# Minibinder substitutions against a Microlunatus DUF4333 protein

The target was a DUF4333 domain-containing protein from Microlunatus.

Target sequence: MNTAVMNAADQPVIAWPKITATLGTGAEQTVEGTLVINGVPHRCRAASTDLLRTGMIAKCTATAIMLGRPVRVEVIEAVQTDDRAPSQSWTLAVRPDGIVQELDSRGRIVGTGDDLLSIEGPCRGCGISTPVTSTRCTSCGTAEPLAVAADQQR

Starting binder sequence: QEYREELREELEERIDEELERENEKFQRKLQRKVERFARKLKKAGGSGGRSEIIDEYYEEIEEMNMEYMREFARKYKEEMRKIEEILEKLQ

This is the structural model for those sequences.
């Protein structure tokens, strides 16, 4: 059992820095969203909601690595139906090892997490499956291989 | 035991309040930078320098934010370490 996982289960994940991920519904071929990290907005777009989500997780993972601990992310997603119902929201812990776990209203991890794996997505340069912890694709060398934020693709 | 936990909570609360005030100051500084970026970009209009302006401001703002977060995390760790030292001396 990873010591960090055991400690997180008994203690709330620290709510600083404040991180908010807002995912909208997409136009025909793209979805857009905004990731706000400690007050700095990063506009994001991707070909699908899954790609957008994974890319946002990758940027949050980089923040967690920098801080050496999990970060708390508030996620707001638009409802997929034609109904004008309110968006759905939930709170996640994003860990430096790329594992994502759901938090309850008190910031504590829900469940054990024993079978969870690091999140992966396709490299934007070559398509190979790449962990969110990667700063560079091991196959094609693309920097920030899962990037969806405009400022990461410069 | 109970005295130690009450003291810990009080000390942690004071640190959290101080750090919240420091974060508020940083957010105002950040907002002023973002507003300056917006004006500079608007002034450039459709000129060939817009891409470079955008790159420069994102780099500056992102670096500023990352540096602040790094320093804040170090300060938080140090303050928590000091609290533990105080509490250990009371054993």

All structures, and all verdicts on whether binding rose, fell or held, were computed rather than measured.

## The binder's second helix

In step 1, Met69Phe scored far below the starting design. The binder's Met69 had nestled among target Trp16, Pro17, Ile37, Asn38 and Met66, whereas the variant could not be placed reliably on the target. A flexible methionine can probably follow this uneven, largely nonpolar surface in a way that a rigid ring cannot.

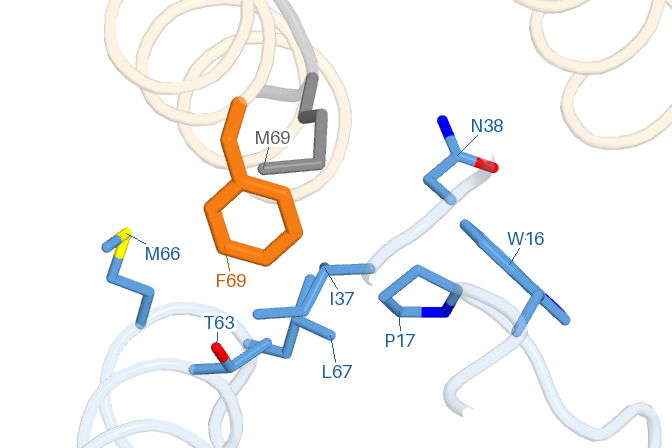
Met69Phe beside target Trp16, Pro17, Ile37, Asn38 and Met66, with the old side chain in gray, the new one in orange and target residues in blue. These views use one predicted model apiece and draw its polar contacts as dashes; the text follows the consensus of the predictions, so the two can differ.

Step 2 tried Asn65Glu, and the predicted effect was strongly negative. Asn65 had hydrogen-bonded to the target's Ile37 backbone and Asn38 while resting against Val40. Glutamate gave no dependable pose, perhaps because it is longer, charged and unable to donate a hydrogen bond.

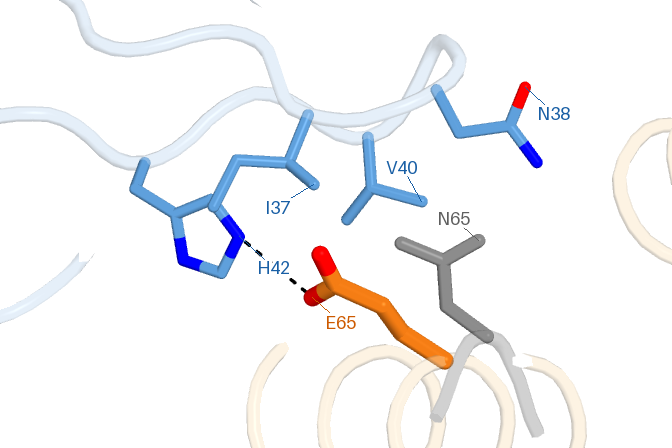
Asn65Glu with target Ile37, Asn38, Val40 and His42.

Glu59Ile, in step 3, was predicted to be neutral. The glutamate had only grazed target Arg154 and the isoleucine made no lasting contact, so little seemed to be at stake. The starting sequence remained the working design.

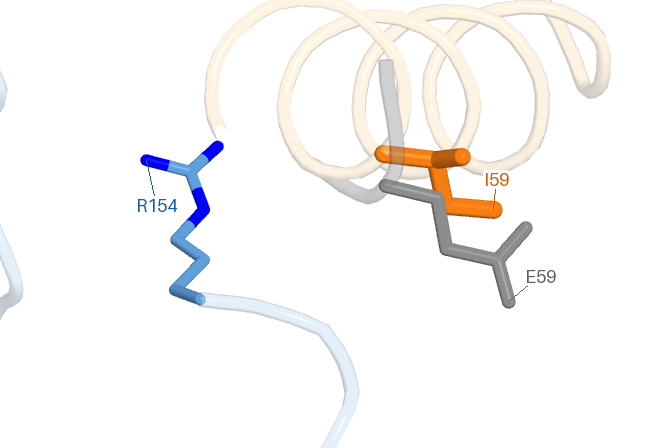
Glu59Ile with target Arg154.

Step 4 paired Tyr76Val with Met80Phe and gave a poorer predicted binder. Tyr76 had leaned on target Ile14, a contact the shorter valine did not keep, while binder position 80 stayed out of contact. The lost nonpolar contact was a plausible cause, though the substitutions were not separated.

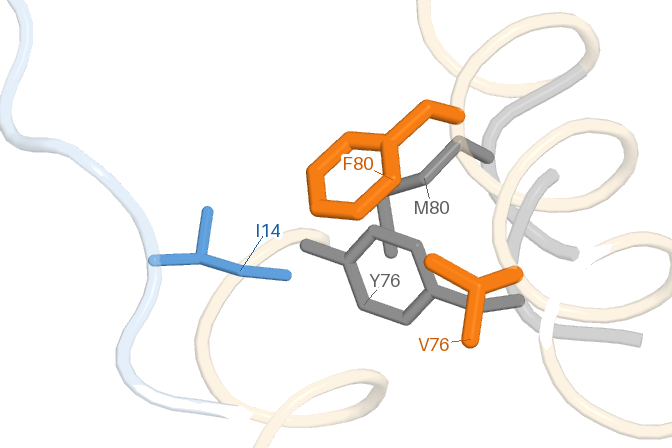
Tyr76Val and Met80Phe with target Ile14.

In step 5, Asn65Val and Met69Asp together were predicted to be highly deleterious, and no credible pose emerged. Valine lacked the amide that had bonded to target Ile37 and Asn38, and aspartate brought a charge where methionine had met mostly nonpolar residues. Either might have sufficed.

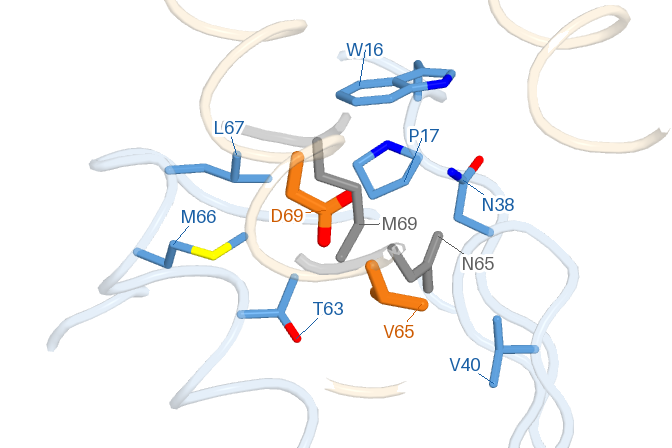
Asn65Val and Met69Asp, laid onto the earlier design's pose, with target Trp16, Pro17, Asn38, Val40 and Met66.

## The first helix, facing target Lys18 and Asn38

Step 6 combined Asn23Tyr with Met80Phe and scored above the working design, which it replaced. Asn23 had merely brushed target Trp16 and Asn38; tyrosine lay against Lys18 and Asn38. Elsewhere, binder Leu19 reached target Trp16, binder Phe26 met Asn38, and binder Tyr68 gained a hydrogen bond to Trp16. With Phe80 still out of contact, the tyrosine was the likelier contributor, but it was not tested alone.

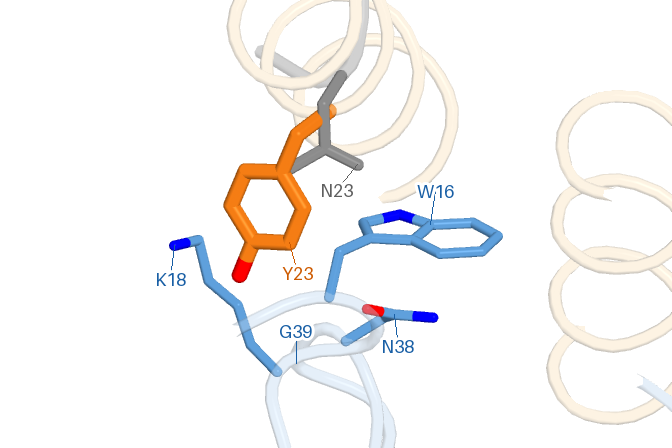
Asn23Tyr with target Trp16, Lys18, Asn38 and Gly39.

Phe26Ile and Tyr58Trp, in step 7, made a much poorer predicted binder whose position on the target was uncertain. Phe26 had covered target Asn38 and Val40, whereas Tyr58 had only skimmed Pro41. Losing the flat ring at 26 or adding bulk at 58 could each have spoiled the fit.

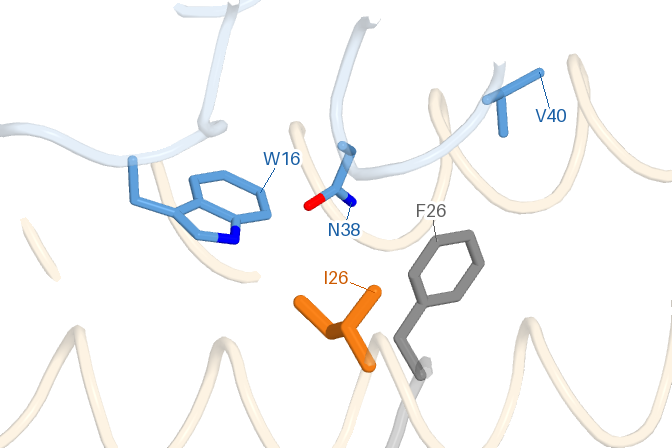
Phe26Ile with target Trp16, Asn38 and Val40.

For Phe26Asn with Glu62Asp, in step 8, the predicted effect was strongly negative. Asn26 lost touch with target Asn38 and Val40. Glu62 had formed a hydrogen bond with target His42 and a salt bridge with Lys59, but the shorter aspartate only grazed His42. Binder Tyr68 also let go of Trp16 and Asn38, and fresh contacts from binder Tyr23 and Met69 apparently did not compensate.

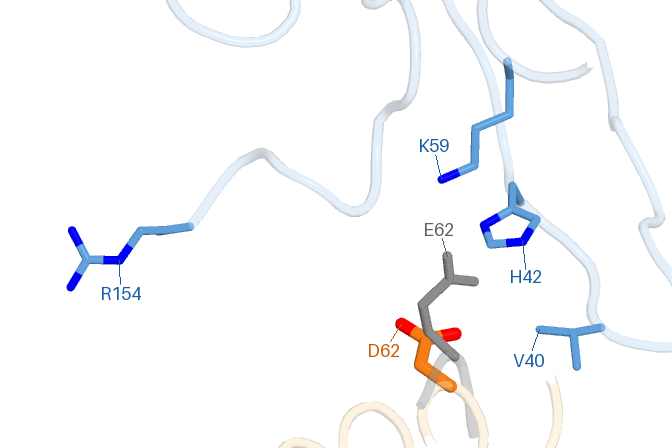
Glu62Asp with target Val40, His42, Lys59 and Arg154.

Step 9 introduced Glu20Gly, which scored below the working design. The glutamate's salt bridge with target Lys18 vanished and nothing replaced it. That loss probably mattered, and glycine may also have loosened the helix.

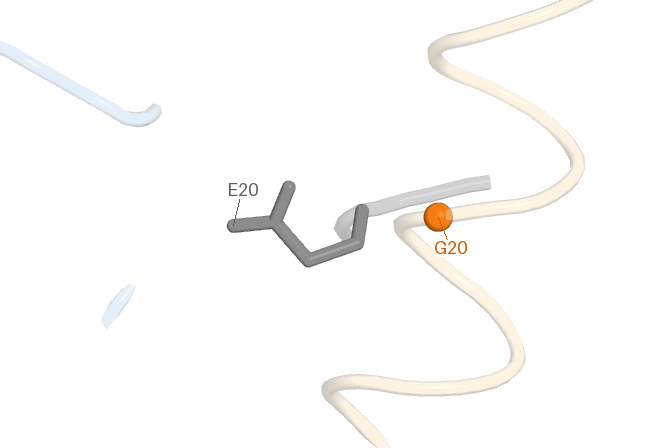
Glu20Gly, with the old binder laid onto the new pose and no target residue close enough to be drawn.

## Around target Trp16 and the margins of the interface

In step 10, Glu13Tyr with Phe72Leu was predicted to be beneficial, and both were carried forward. Binder position 13 had no stable contact before or after, and Leu72 sat against target Trp16 as phenylalanine had. Binder Glu62 lost its hydrogen bond to target His42. These contacts did not explain the gain.

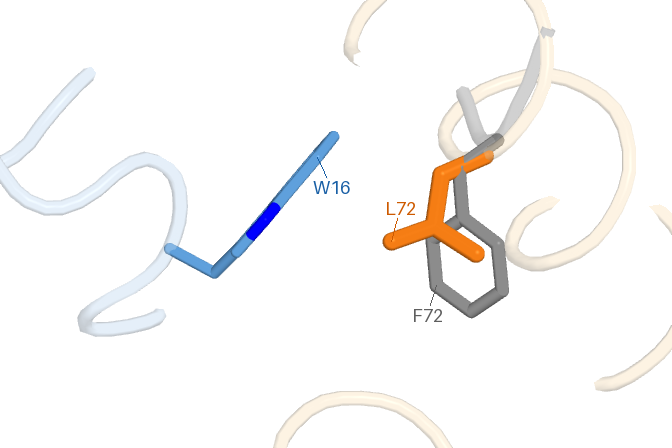
Phe72Leu with target Trp16.

Step 11, Gln27Glu with Tyr58Ser, scored far below the working design and yielded no trustworthy pose. Gln27 had hydrogen-bonded to the backbone of target Asn38, while Tyr58 had only brushed Arg154. Glutamate cannot donate such a bond as an amide can, though removing the tyrosine ring may also have contributed.

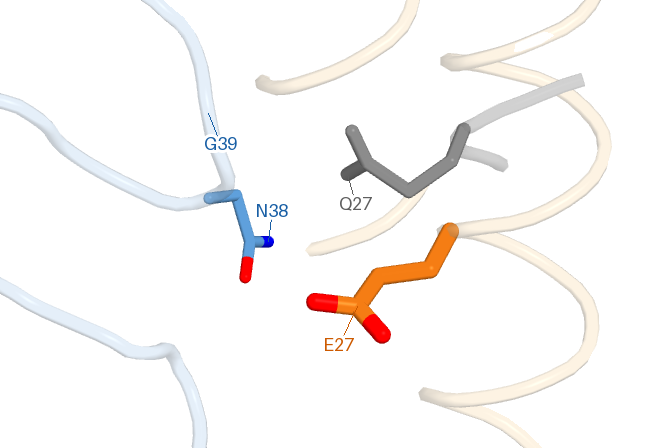
Gln27Glu with target Asn38 and Gly39.

Val34Arg, in step 12, gave a better predicted binder and became the working design. Neither side chain held a contact with the target, but binder Tyr58 now rested on target Gln152 and binder Asn65 fitted against Asn38. The benefit was presumably indirect, perhaps through arginine's greater preference for helices.

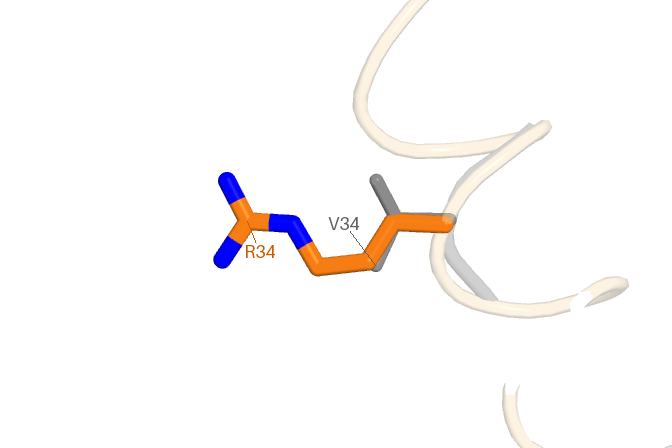
Val34Arg, with no target residue close enough to be drawn.

Step 13 made Tyr68Leu, and the predicted effect was negative. Tyrosine had hydrogen-bonded to target Trp16 and lain against both Trp16 and Asn38; leucine kept only the nonpolar contact with Trp16. Binder Ala73 also left Trp16, although Phe80 reached target Ile14. The site appeared to reward a ring with a polar tip.

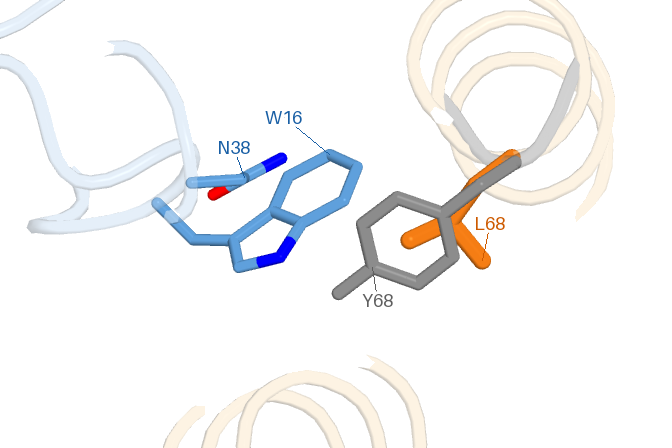
Tyr68Leu with target Trp16 and Asn38.

In step 14, Lys42Ala with Glu59Arg scored level with the working design and was not kept. Neither binder position engaged the target before or after, consistent with the earlier tolerance of isoleucine at 59.

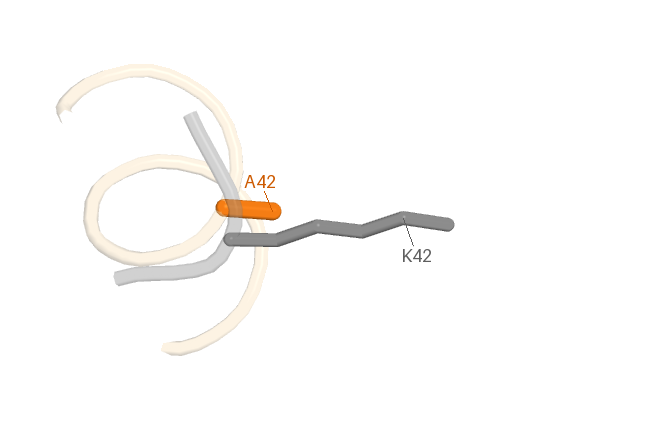
Lys42Ala, with no target residue close enough to be drawn.

## Target His42 and Lys59

Glu62Ser and Lys77Arg, in step 15, were predicted to be neutral together and were not adopted. Glu62, by then bonded again to target His42 as well as Lys59, gave way to a serine that only skimmed Val40 and His42. Arg77 reached the backbone of target Leu67 with a hydrogen bond that lysine had not made. Either this offset the loss, or the glutamate's bonds counted for little.

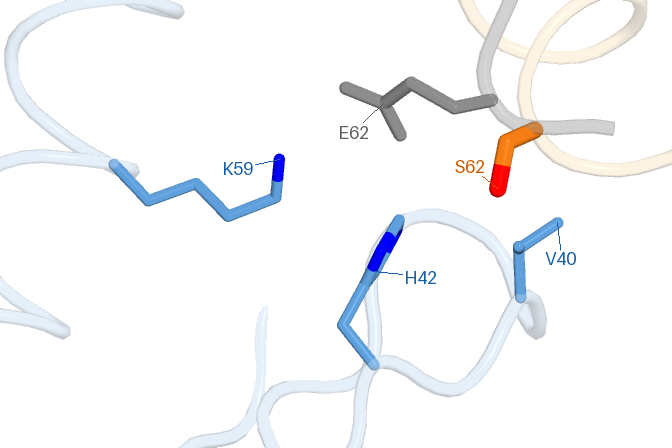
Glu62Ser with target Val40, His42 and Lys59.

Step 16 joined Tyr23His to Glu62Tyr and was predicted to be deleterious. His23 only grazed target Asn38 and Gly39, giving up tyrosine's hold on Lys18 and Asn38, while Tyr62 leaned on His42 without glutamate's polar bonds. The binder shifted, parting its Glu20 from Lys18 and its Phe26 and Gln27 from Asn38. New contacts, including a salt bridge from binder Glu5 to target Arg106, seemed insufficient to make up for this.

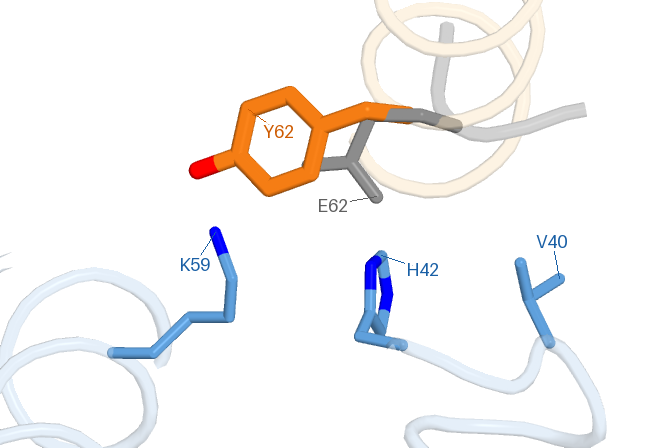
Glu62Tyr with target Val40, His42 and Lys59.

## The target loop from Trp16 to Lys18

With Glu20Tyr, step 17 produced a far poorer predicted binder. The ring settled on target Trp16 in place of the salt bridge to Lys18. Binder Tyr23 lost Lys18, and binder Tyr68 lost both its packing and its hydrogen bond with Trp16. Like glycine, tyrosine removed the charge pair, but it also seemed to displace established neighbours.

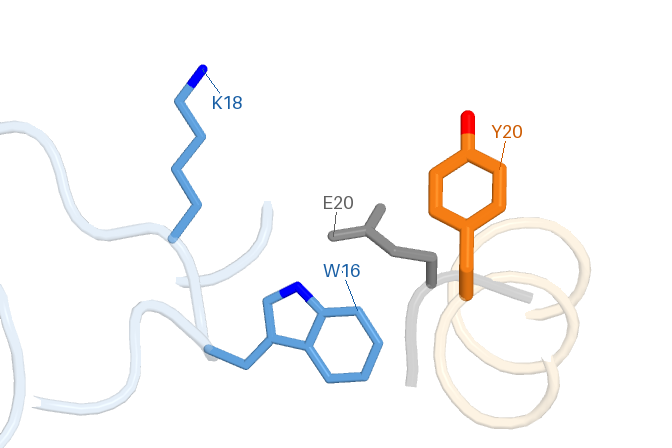
Glu20Tyr with target Trp16 and Lys18.

In step 18, Met69Asn with Phe80Tyr scored far below the working design. Met69 had spanned target Trp16, Pro17, Ile37, Thr63 and Met66; asparagine kept only Met66 and added a hydrogen bond to Asn38. Binder position 80 remained out of contact. Binder Asp16, Glu20 and Tyr23 moved onto Trp16, while the Tyr68 hydrogen bond and the contacts of binder Tyr58 and Met66 were lost. A short polar side chain at 69 was probably a poor filler for this hollow.

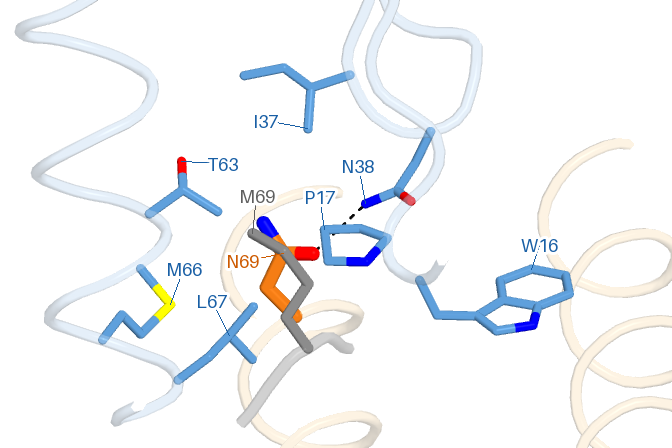
Met69Asn with target Trp16, Pro17, Ile37, Asn38, Thr63 and Met66.

## The whole interface

The best design came from step 12 and carried Glu13Tyr, Asn23Tyr, Val34Arg, Phe72Leu and Met80Phe. It scored far above the start, with a confidently modelled interface.

Final binder sequence: QEYREELREELEYRIDEELEREYEKFQRKLQRKRERFARKLKKAGGSGGRSEIIDEYYEEIEEMNMEYMRELARKYKEEFRKIEEILEKLQ

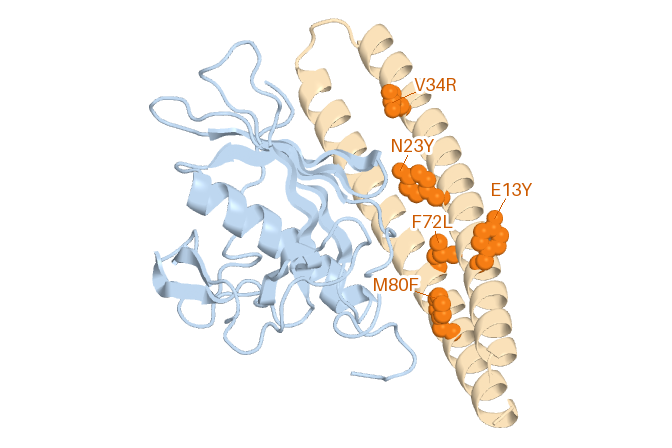
The final complex, with the target in pale blue, the binder in pale orange and side chains that differ from the start as orange spheres.

The predictions favored a core on the binder's second helix: flexible, nonpolar Met69 between target Trp16 and Met66, the small amide of Asn65 bonding to Ile37 and Asn38, and Tyr68 both covering and hydrogen-bonding to Trp16. Leucine served at binder position 72, and binder Leu30 and Ile61 lay against target Val40, though these last two were never varied.

On the first helix, they favored an acidic Glu20 opposite target Lys18. Aromatic Tyr23 and Phe26 and the amide of Gln27, all around target Asn38, also looked worth keeping, although they were changed only in pairs. Binder position 59 was tolerant, and Glu62 could give way to serine when Arg77 came with it.

The predictions argued against a rigid ring or a short polar residue at binder position 69, glutamate or valine at 65, leucine at 68, and glycine or tyrosine at 20. New contacts with target Trp16 were not favored when they came at the cost of the hydrogen bond from binder Tyr68.